# Minibinder swaps on the surface of elongation factor P

The target was a Sphingomonadales protein annotated as elongation factor P, possibly just one domain of it.

Target sequence: MRMLIALPLLALLAAPAASQERESGKIGVLAQGKWSCAVPGIASAEARFLQTDRDFETIRGSRYKVGDVIGTYLRLGDTITMTSGAFEGRTYRAASEKRLRETEDGADTAVRCIHVPT

The starting design was a helical minibinder of 79 residues.

Starting sequence: SVLTEVAITTKILNGVETQDNYWGMQLDDAKERKPSRGNRRRIRRLKRRIRRIKRRVRYYRVKLAPLQLEALAIALALA

This is the structural model for those sequences.
Amino acid sequence: MRMLIALPLLALLAAPAASQERESGKIGVLAQGKWSCAVPGIASAEARFLQTDRDFETIRGSRYKVGDVIGTYLRLGDTITMTSGAFEGRTYRAASEKRLRETEDGADTAVRCIHVPT
Amino acid sequence: SVLTEVAITTKILNGVETQDNYWGMQLDDAKERKPSRGNRRRIRRLKRRIRRIKRRVRYYRVKLAPLQLEALAIALALA
Repeated sequence: MRMLIALPLLALLAAPAASQERESGKIGVLAQGKWSCAVPGIASAEARFLQTDRDFETIRGSRYKVGDVIGTYLRLGDTITMTSGAFEGRTYRAASEKRLRETEDGADTAVRCIHVPT
Repeated sequence: SVLTEVAITTKILNGVETQDNYWGMQLDDAKERKPSRGNRRRIRRLKRRIRRIKRRVRYYRVKLAPLQLEALAIALALA
């Protein structure tokens, strides 16, 4: 006599430790130097990123400048907030260390920023 | 001269790195679009372009490093 009995799957849960996400809570910096910001595809691709009124330059100490005006920023994970200066209140999401998307109310806008080495 | 080569090579490298950042952003945006056969082909073309650009970045970084060391050695010898 042989019986095949399907064993019920005993769901012993181990709490997954997904607390190592790097998005929020980690203070960071942006790559130093010039950031060229524009809406892609509106004008000539290469020329457009060199001449926008949304450009800024990051410098040491979580600071940035627009012309002669120096401000501060805060990076928490991939979220960047201009906390003072000419662009105070603007926010960005880092798509990479060299590419940002401007955000409004937590949603991406069409504005894209790239790091320009000097 | 070595100093001239450093300046020219640095300018070229900066331009190629800017191109890498630009086309990387185009790929980022394409990956966020609705999947389609046309968009998948575009993504493949973008990836090929970026690979070529990254090879140029590596080439000029490798070229620049010994030039910068030679320029430094010359500067130290003149001090």

The site lay across target strands carrying R99, R101, R112, I114 and H115, bordered by loops that included A45, K98, D108 and P117. The binder met it with its first helix. All structures here were computer models, and all effects on binding were predicted from them rather than measured.

## T18M/N21G/D29S

In the starting design, T18 grazed the target's I114, V116 and P117. N21 rested on target K98 and I114 and hydrogen-bonded to the H115 backbone, while D29 formed salt bridges with target R101 and R112.

Predicted affinity after the swaps stood far below that of the start. The mutant had no reliable pose, so its contacts could not be read. Losing both a hydrogen-bonding amide and a carboxylate was a plausible cause.

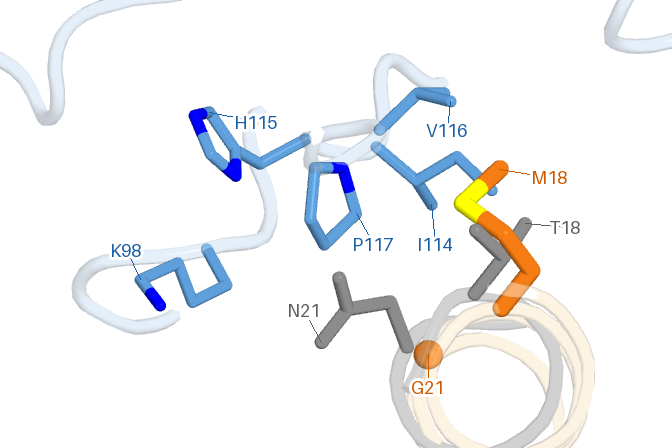
T18M and N21G laid onto the earlier pose near target K98, I114 and H115, with old side chains gray, new ones orange and target residues blue. Each close-up shows one of several predicted models, with close polar atoms joined by dashes; only those that persist from model to model count as bonds in the text.

## D28F/D29L/E32D

These swaps changed an acidic row on the binder. D28 paired with target R99 and made a backbone hydrogen bond with R101, D29 bridged R101 and R112, and E32 paired with R101 while lying near the like-charged D108.

The combination seemed to hurt modelled binding badly, and no dependable placement emerged. Phenylalanine and leucine cannot balance an arginine's charge, and aspartate at 32 may have fallen short.

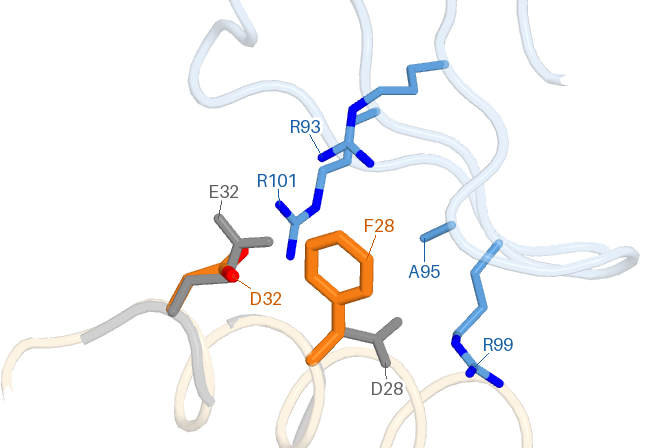
D28F and E32D overlaid on the earlier pose, with target R93, R99 and R101.

## D28E/E32S

Here D28, the partner of target R99, was lengthened, and E32, a partner of target R101, became a small neutral residue.

The pair was predicted to weaken binding greatly, leaving the pose uncertain. Lost charge at 32 was a likely contributor, although the altered reach at 28 could also have mattered.

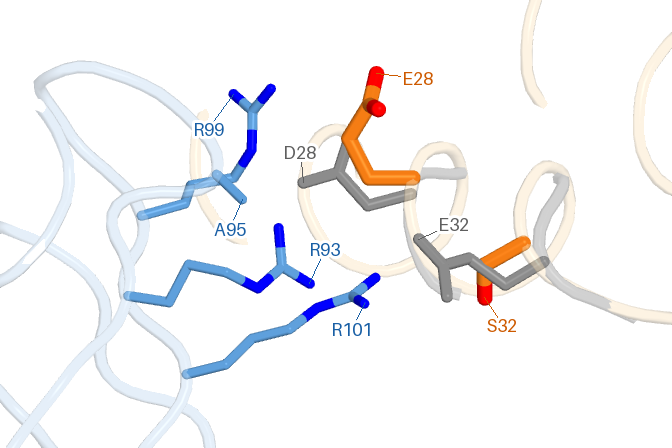
D28E and E32S superimposed on the earlier pose beside target R99 and R101.

## E17F/N21A/M25I

E17 only brushed the target's P117. N21 held the target's H115 backbone, and M25 lay against its R99, R112 and I114.

Placed in the starting design, these swaps shifted computed binding very unfavorably, and the model found no convincing complex. Alanine has no side chain hydrogen bond to offer, and branched isoleucine may fit poorly where flexible methionine lay.

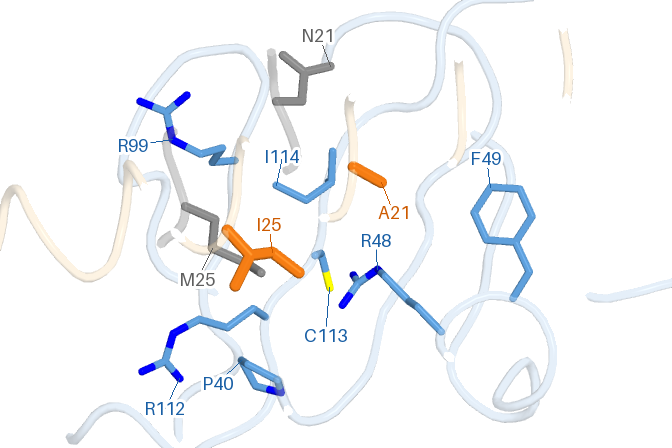
M25I and N21A with target P40, R99, R112 and I114.

## R61K/Q68R

R61 and Q68 sat on the binder's second helix, and neither had a lasting contact with the target.

Predicted binding went up relative to the start, and this mutant became the best design so far. K61 and R68 also made no persistent target contact, so the interface did not explain the gain.

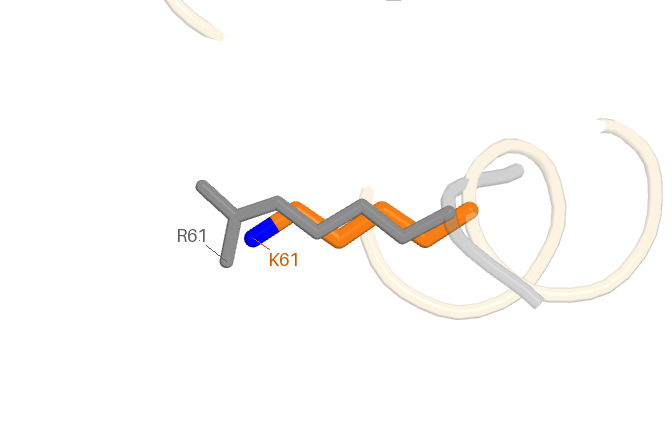
R61K, with no target residue near enough to draw.

## Q26R/R33E/V62A

Q26 was on the binder's first helix, R33 in a loop and V62 on the second helix. None consistently touched the target.

The prediction came out better, and these swaps joined R61K/Q68R in the best design so far. R26 now hydrogen-bonded to the backbone of target S44, while E33 and A62 stayed out of contact. The binder's E32 lost some packing on target R101 but kept its salt bridge. Arginine's long reach to the target loop may have helped, though it was never tested alone.

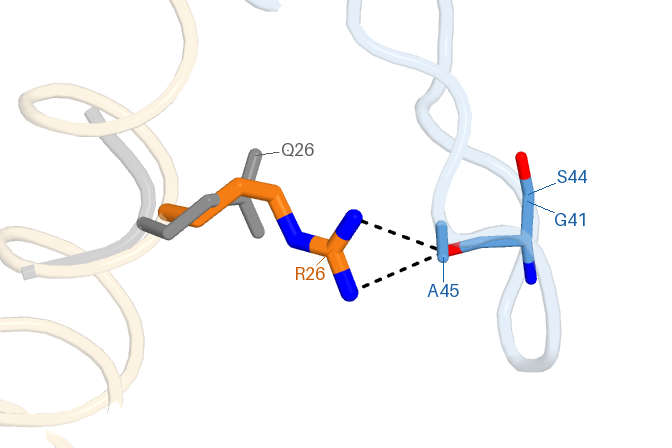
Q26R beside target G41, S44 and A45.

## N14F/Q19D/E32S

N14 rested on the target's P117 and T118, Q19 had no regular partner, and E32 paired with target R101.

Expected affinity fell far below that of the best design so far, with no trustworthy pose. Removing the charge at 32 was again a suspect, as was phenylalanine's bulk at 14.

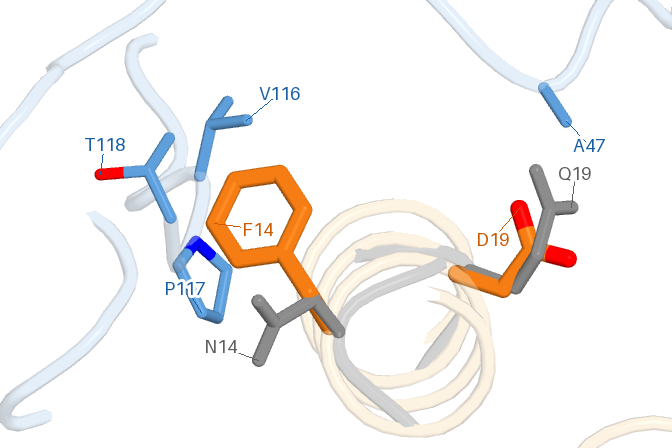
N14F and Q19D laid onto the earlier pose near target V116, P117 and T118.

## N21Q/D28E/D29I

N21, bonded to the target's H115 backbone, and D28, paired with its R99, each grew by a methylene. D29, the bridge between target R101 and R112, became hydrophobic.

The swaps appeared very harmful to predicted binding, and the binder could not be placed with confidence. Isoleucine cannot form salt bridges, and a longer amide may have missed the backbone.

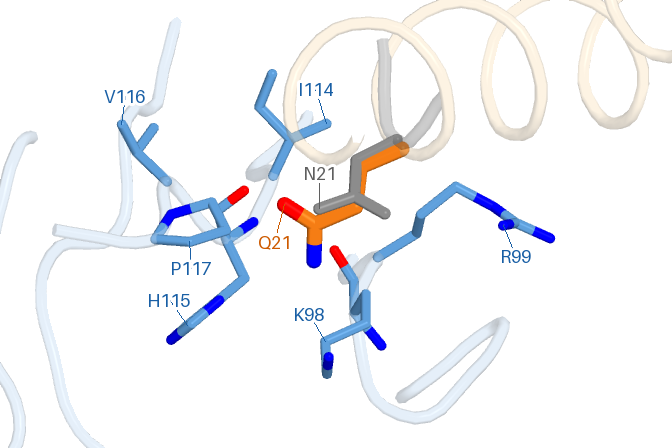
N21Q overlaid on the earlier pose, with target K98, I114 and H115.

## G24E/D29N

G24 just skimmed target R99, while D29 engaged target R101 and R112.

This pair weakened modelled binding and was not kept. E24 packed against R99 without forming a salt bridge. N29 hydrogen-bonded to R112 but lost the ionic pairing, and the binder's D28 lost its backbone hydrogen bond with R101. Since asparagine is nearly aspartate's shape, this suggested that charge mattered at 29, though G24E may have shared the cost.

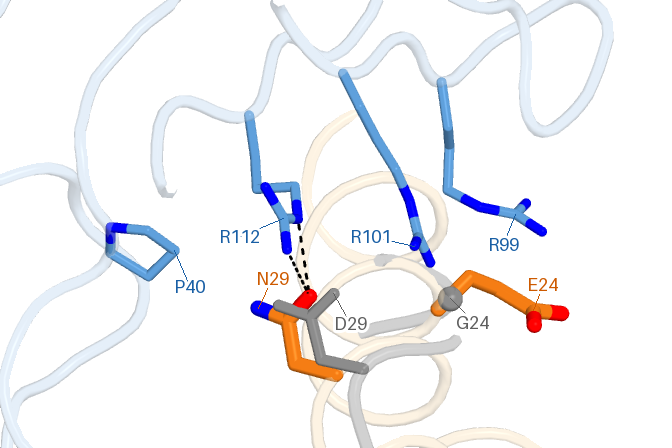
D29N and G24E with target R99, R101 and R112.

## N21D/M25S/E32G

N21 bonded to the target's H115 backbone, M25 by now lay on target P40, R112 and I114, and E32 paired with target R101.

In the best design so far, the swaps moved predicted binding sharply for the worse, and the pose was unresolved. Aspartate lacks asparagine's donor group, serine covers little surface, and glycine removes a charge while tending to loosen helices. Any of these could have contributed.

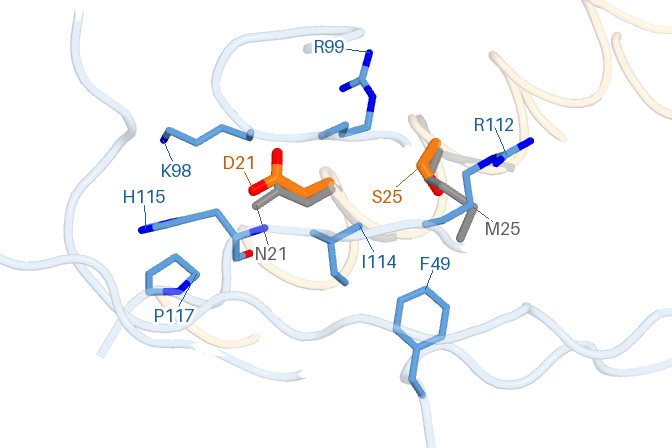
N21D and M25S superimposed on the earlier pose near target R112, I114 and H115.

## V2I/G24E/D28E

V2 had no stable target contact, G24 grazed target R99, and D28 engaged target R99 and R101.

Computed binding went down against the best design so far. I2 stayed clear, E24 and E28 both packed on R99, and E28 kept the salt bridge but not the backbone hydrogen bond with R101. The binder's N21 gained packing on R99 and hydrogen bonds to R99 and the K98 backbone. Meanwhile, binder N14, T18 and D29 lost packing on target T118, V116 and R112, respectively. The longer side chains around R99 may have nudged the helix out of its seat.

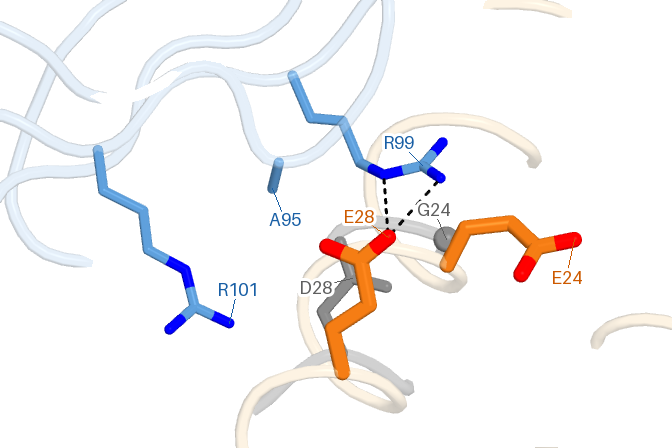
D28E and G24E with target A95, R99 and R101.

## N14L/M25D/E32I

N14 touched target P117 and T118, M25 covered target P40, R112 and I114, and E32 was paired with target R101.

The predicted verdict was much worse, with no credible docked arrangement. The swaps put a charge against largely nonpolar surface at 25 and removed one facing arginine at 32, and both were probably costly.

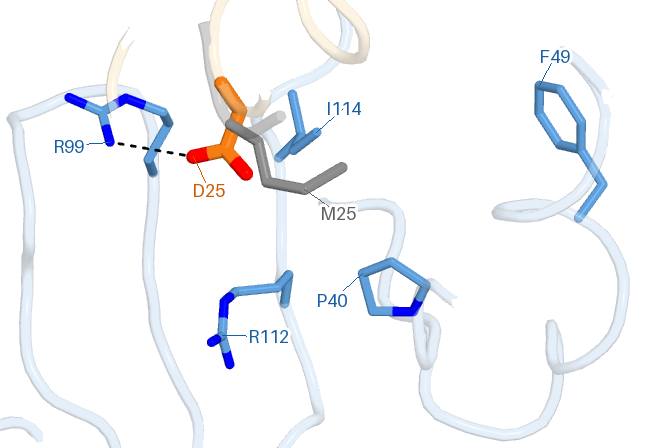
M25D among target P40, F49, R112 and I114.

## E17Q/Y22R

E17 lightly touched target P117, and Y22 now packed against target E46 and I114.

Modelled affinity ended far below that of the best design so far. Q17 still grazed P117, while R22 kept I114 but lost E46, forming no salt bridge despite the opposite charge. The binder's E32 was no longer close to target D108, which brought no evident rescue. With so little altered at 17, loss of the aromatic ring seemed the likelier cause, though both swaps also made the binder more positive opposite a basic site.

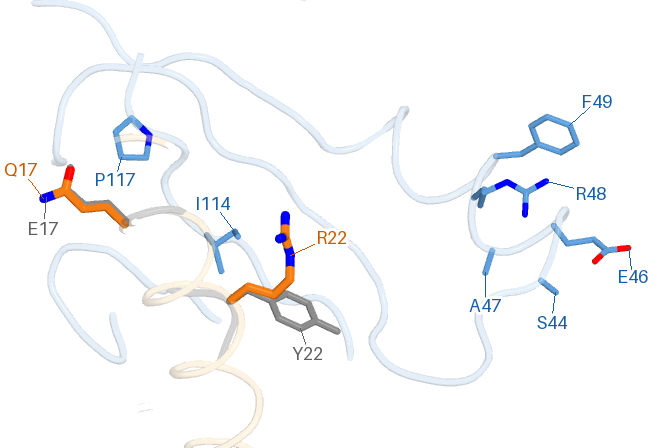
Y22R and E17Q with target E46, R48, I114 and P117.

## N21S/Y22K

These neighbors both leaned on target I114, with N21 also reaching the target's K98 and H115, and Y22 its E46.

The swaps looked severely damaging to computed binding, and the pose was doubtful. Serine may have been too short to reach the H115 backbone, and lysine offered no flat packing surface.

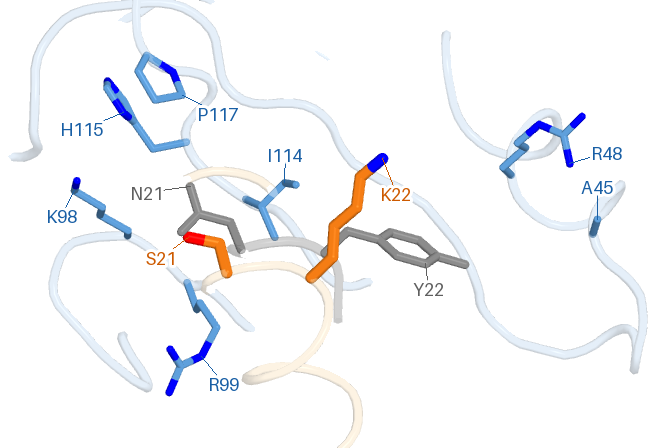
N21S and Y22K near target K98, I114 and H115.

## Y22N/W23I/D29Q

Y22 lay on target E46 and I114, W23 on target A45, and D29 between target R101 and R112.

The mutant was predicted to bind much more weakly and lacked a well-defined pose. It gave up two aromatic rings and a charge together, so their costs could not be separated.

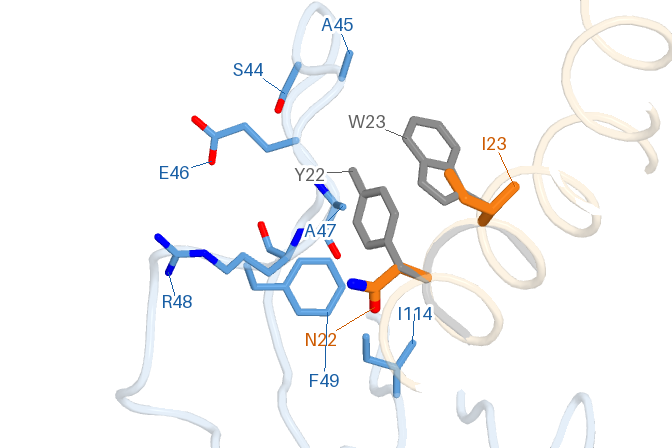
Y22N and W23I laid onto the earlier pose beside target A45, E46 and I114.

## Y22F/D28E/D29P

Y22, against target E46 and I114, lost only its hydroxyl. D28 and D29, the partners of target R99, R101 and R112, became glutamate and proline.

Expected binding shifted strongly in the unfavorable direction, with no secure placement. Proline removed a carboxylate and probably distorted the helix, so the result said little about Y22F.

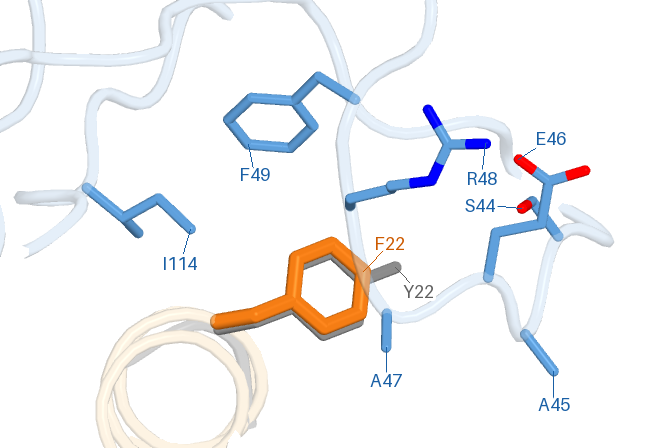
Y22F overlaid on the earlier pose, with target A45, E46 and I114.

## Y22F/D28R/D29T

The same positions changed: Y22 against target E46 and I114, and the two aspartates facing the target's arginines.

Predicted binding was far down on the best design so far, again without a reliable pose. Arginine at 28 would probably repel target R99, and threonine could not replace the salt bridges at 29.

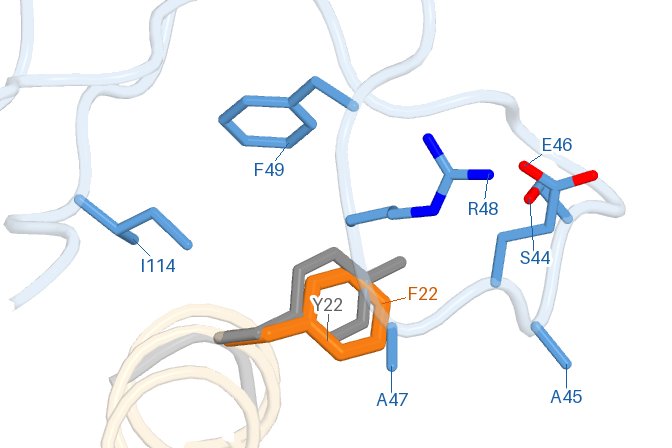
Y22F superimposed on the earlier pose near target E46, F49 and I114.

## The resulting design

The best design overall carried Q26R/R33E/R61K/V62A/Q68R. Its predicted binding was far better than that of the start, and its interface was modelled with confidence.

Final sequence: SVLTEVAITTKILNGVETQDNYWGMRLDDAKEEKPSRGNRRRIRRLKRRIRRIKRRVRYYKAKLAPLRLEALAIALALA

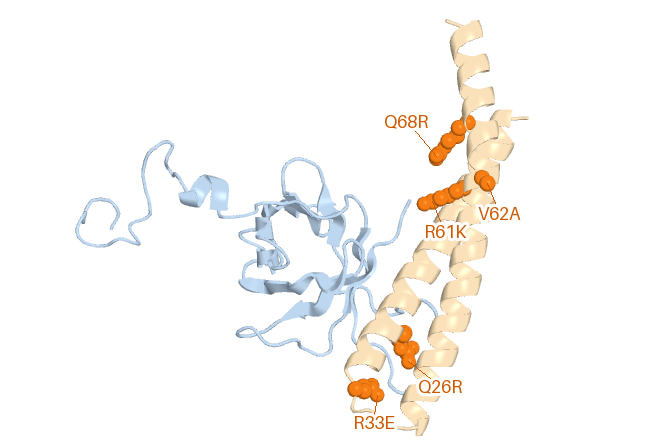
The final complex, with the target pale blue, the binder pale orange and side chains that differ from the start as orange spheres.

## What this target wants

The predictions favored a helix presenting an acidic row, D28, D29 and E32, to the target's R99, R101 and R112. Beside it, they favored flexible, nonpolar M25 and aromatic Y22 over target I114, and the short amide of N21 at the H115 backbone. Around the edges, binder N14 and T18 met the target's V116 to T118 stretch, W23 covered target A45, and R26 reached the target's S44 backbone.

The models argued against neutralizing or reversing the acidic row, lengthening D28, putting glutamate at 24, or trading Y22 and M25 for charged or small polar residues. Every swap arrived with others, so these preferences remain inferences. Both predicted gains left the original contact residues intact and changed only positions that had no steady hold on the target.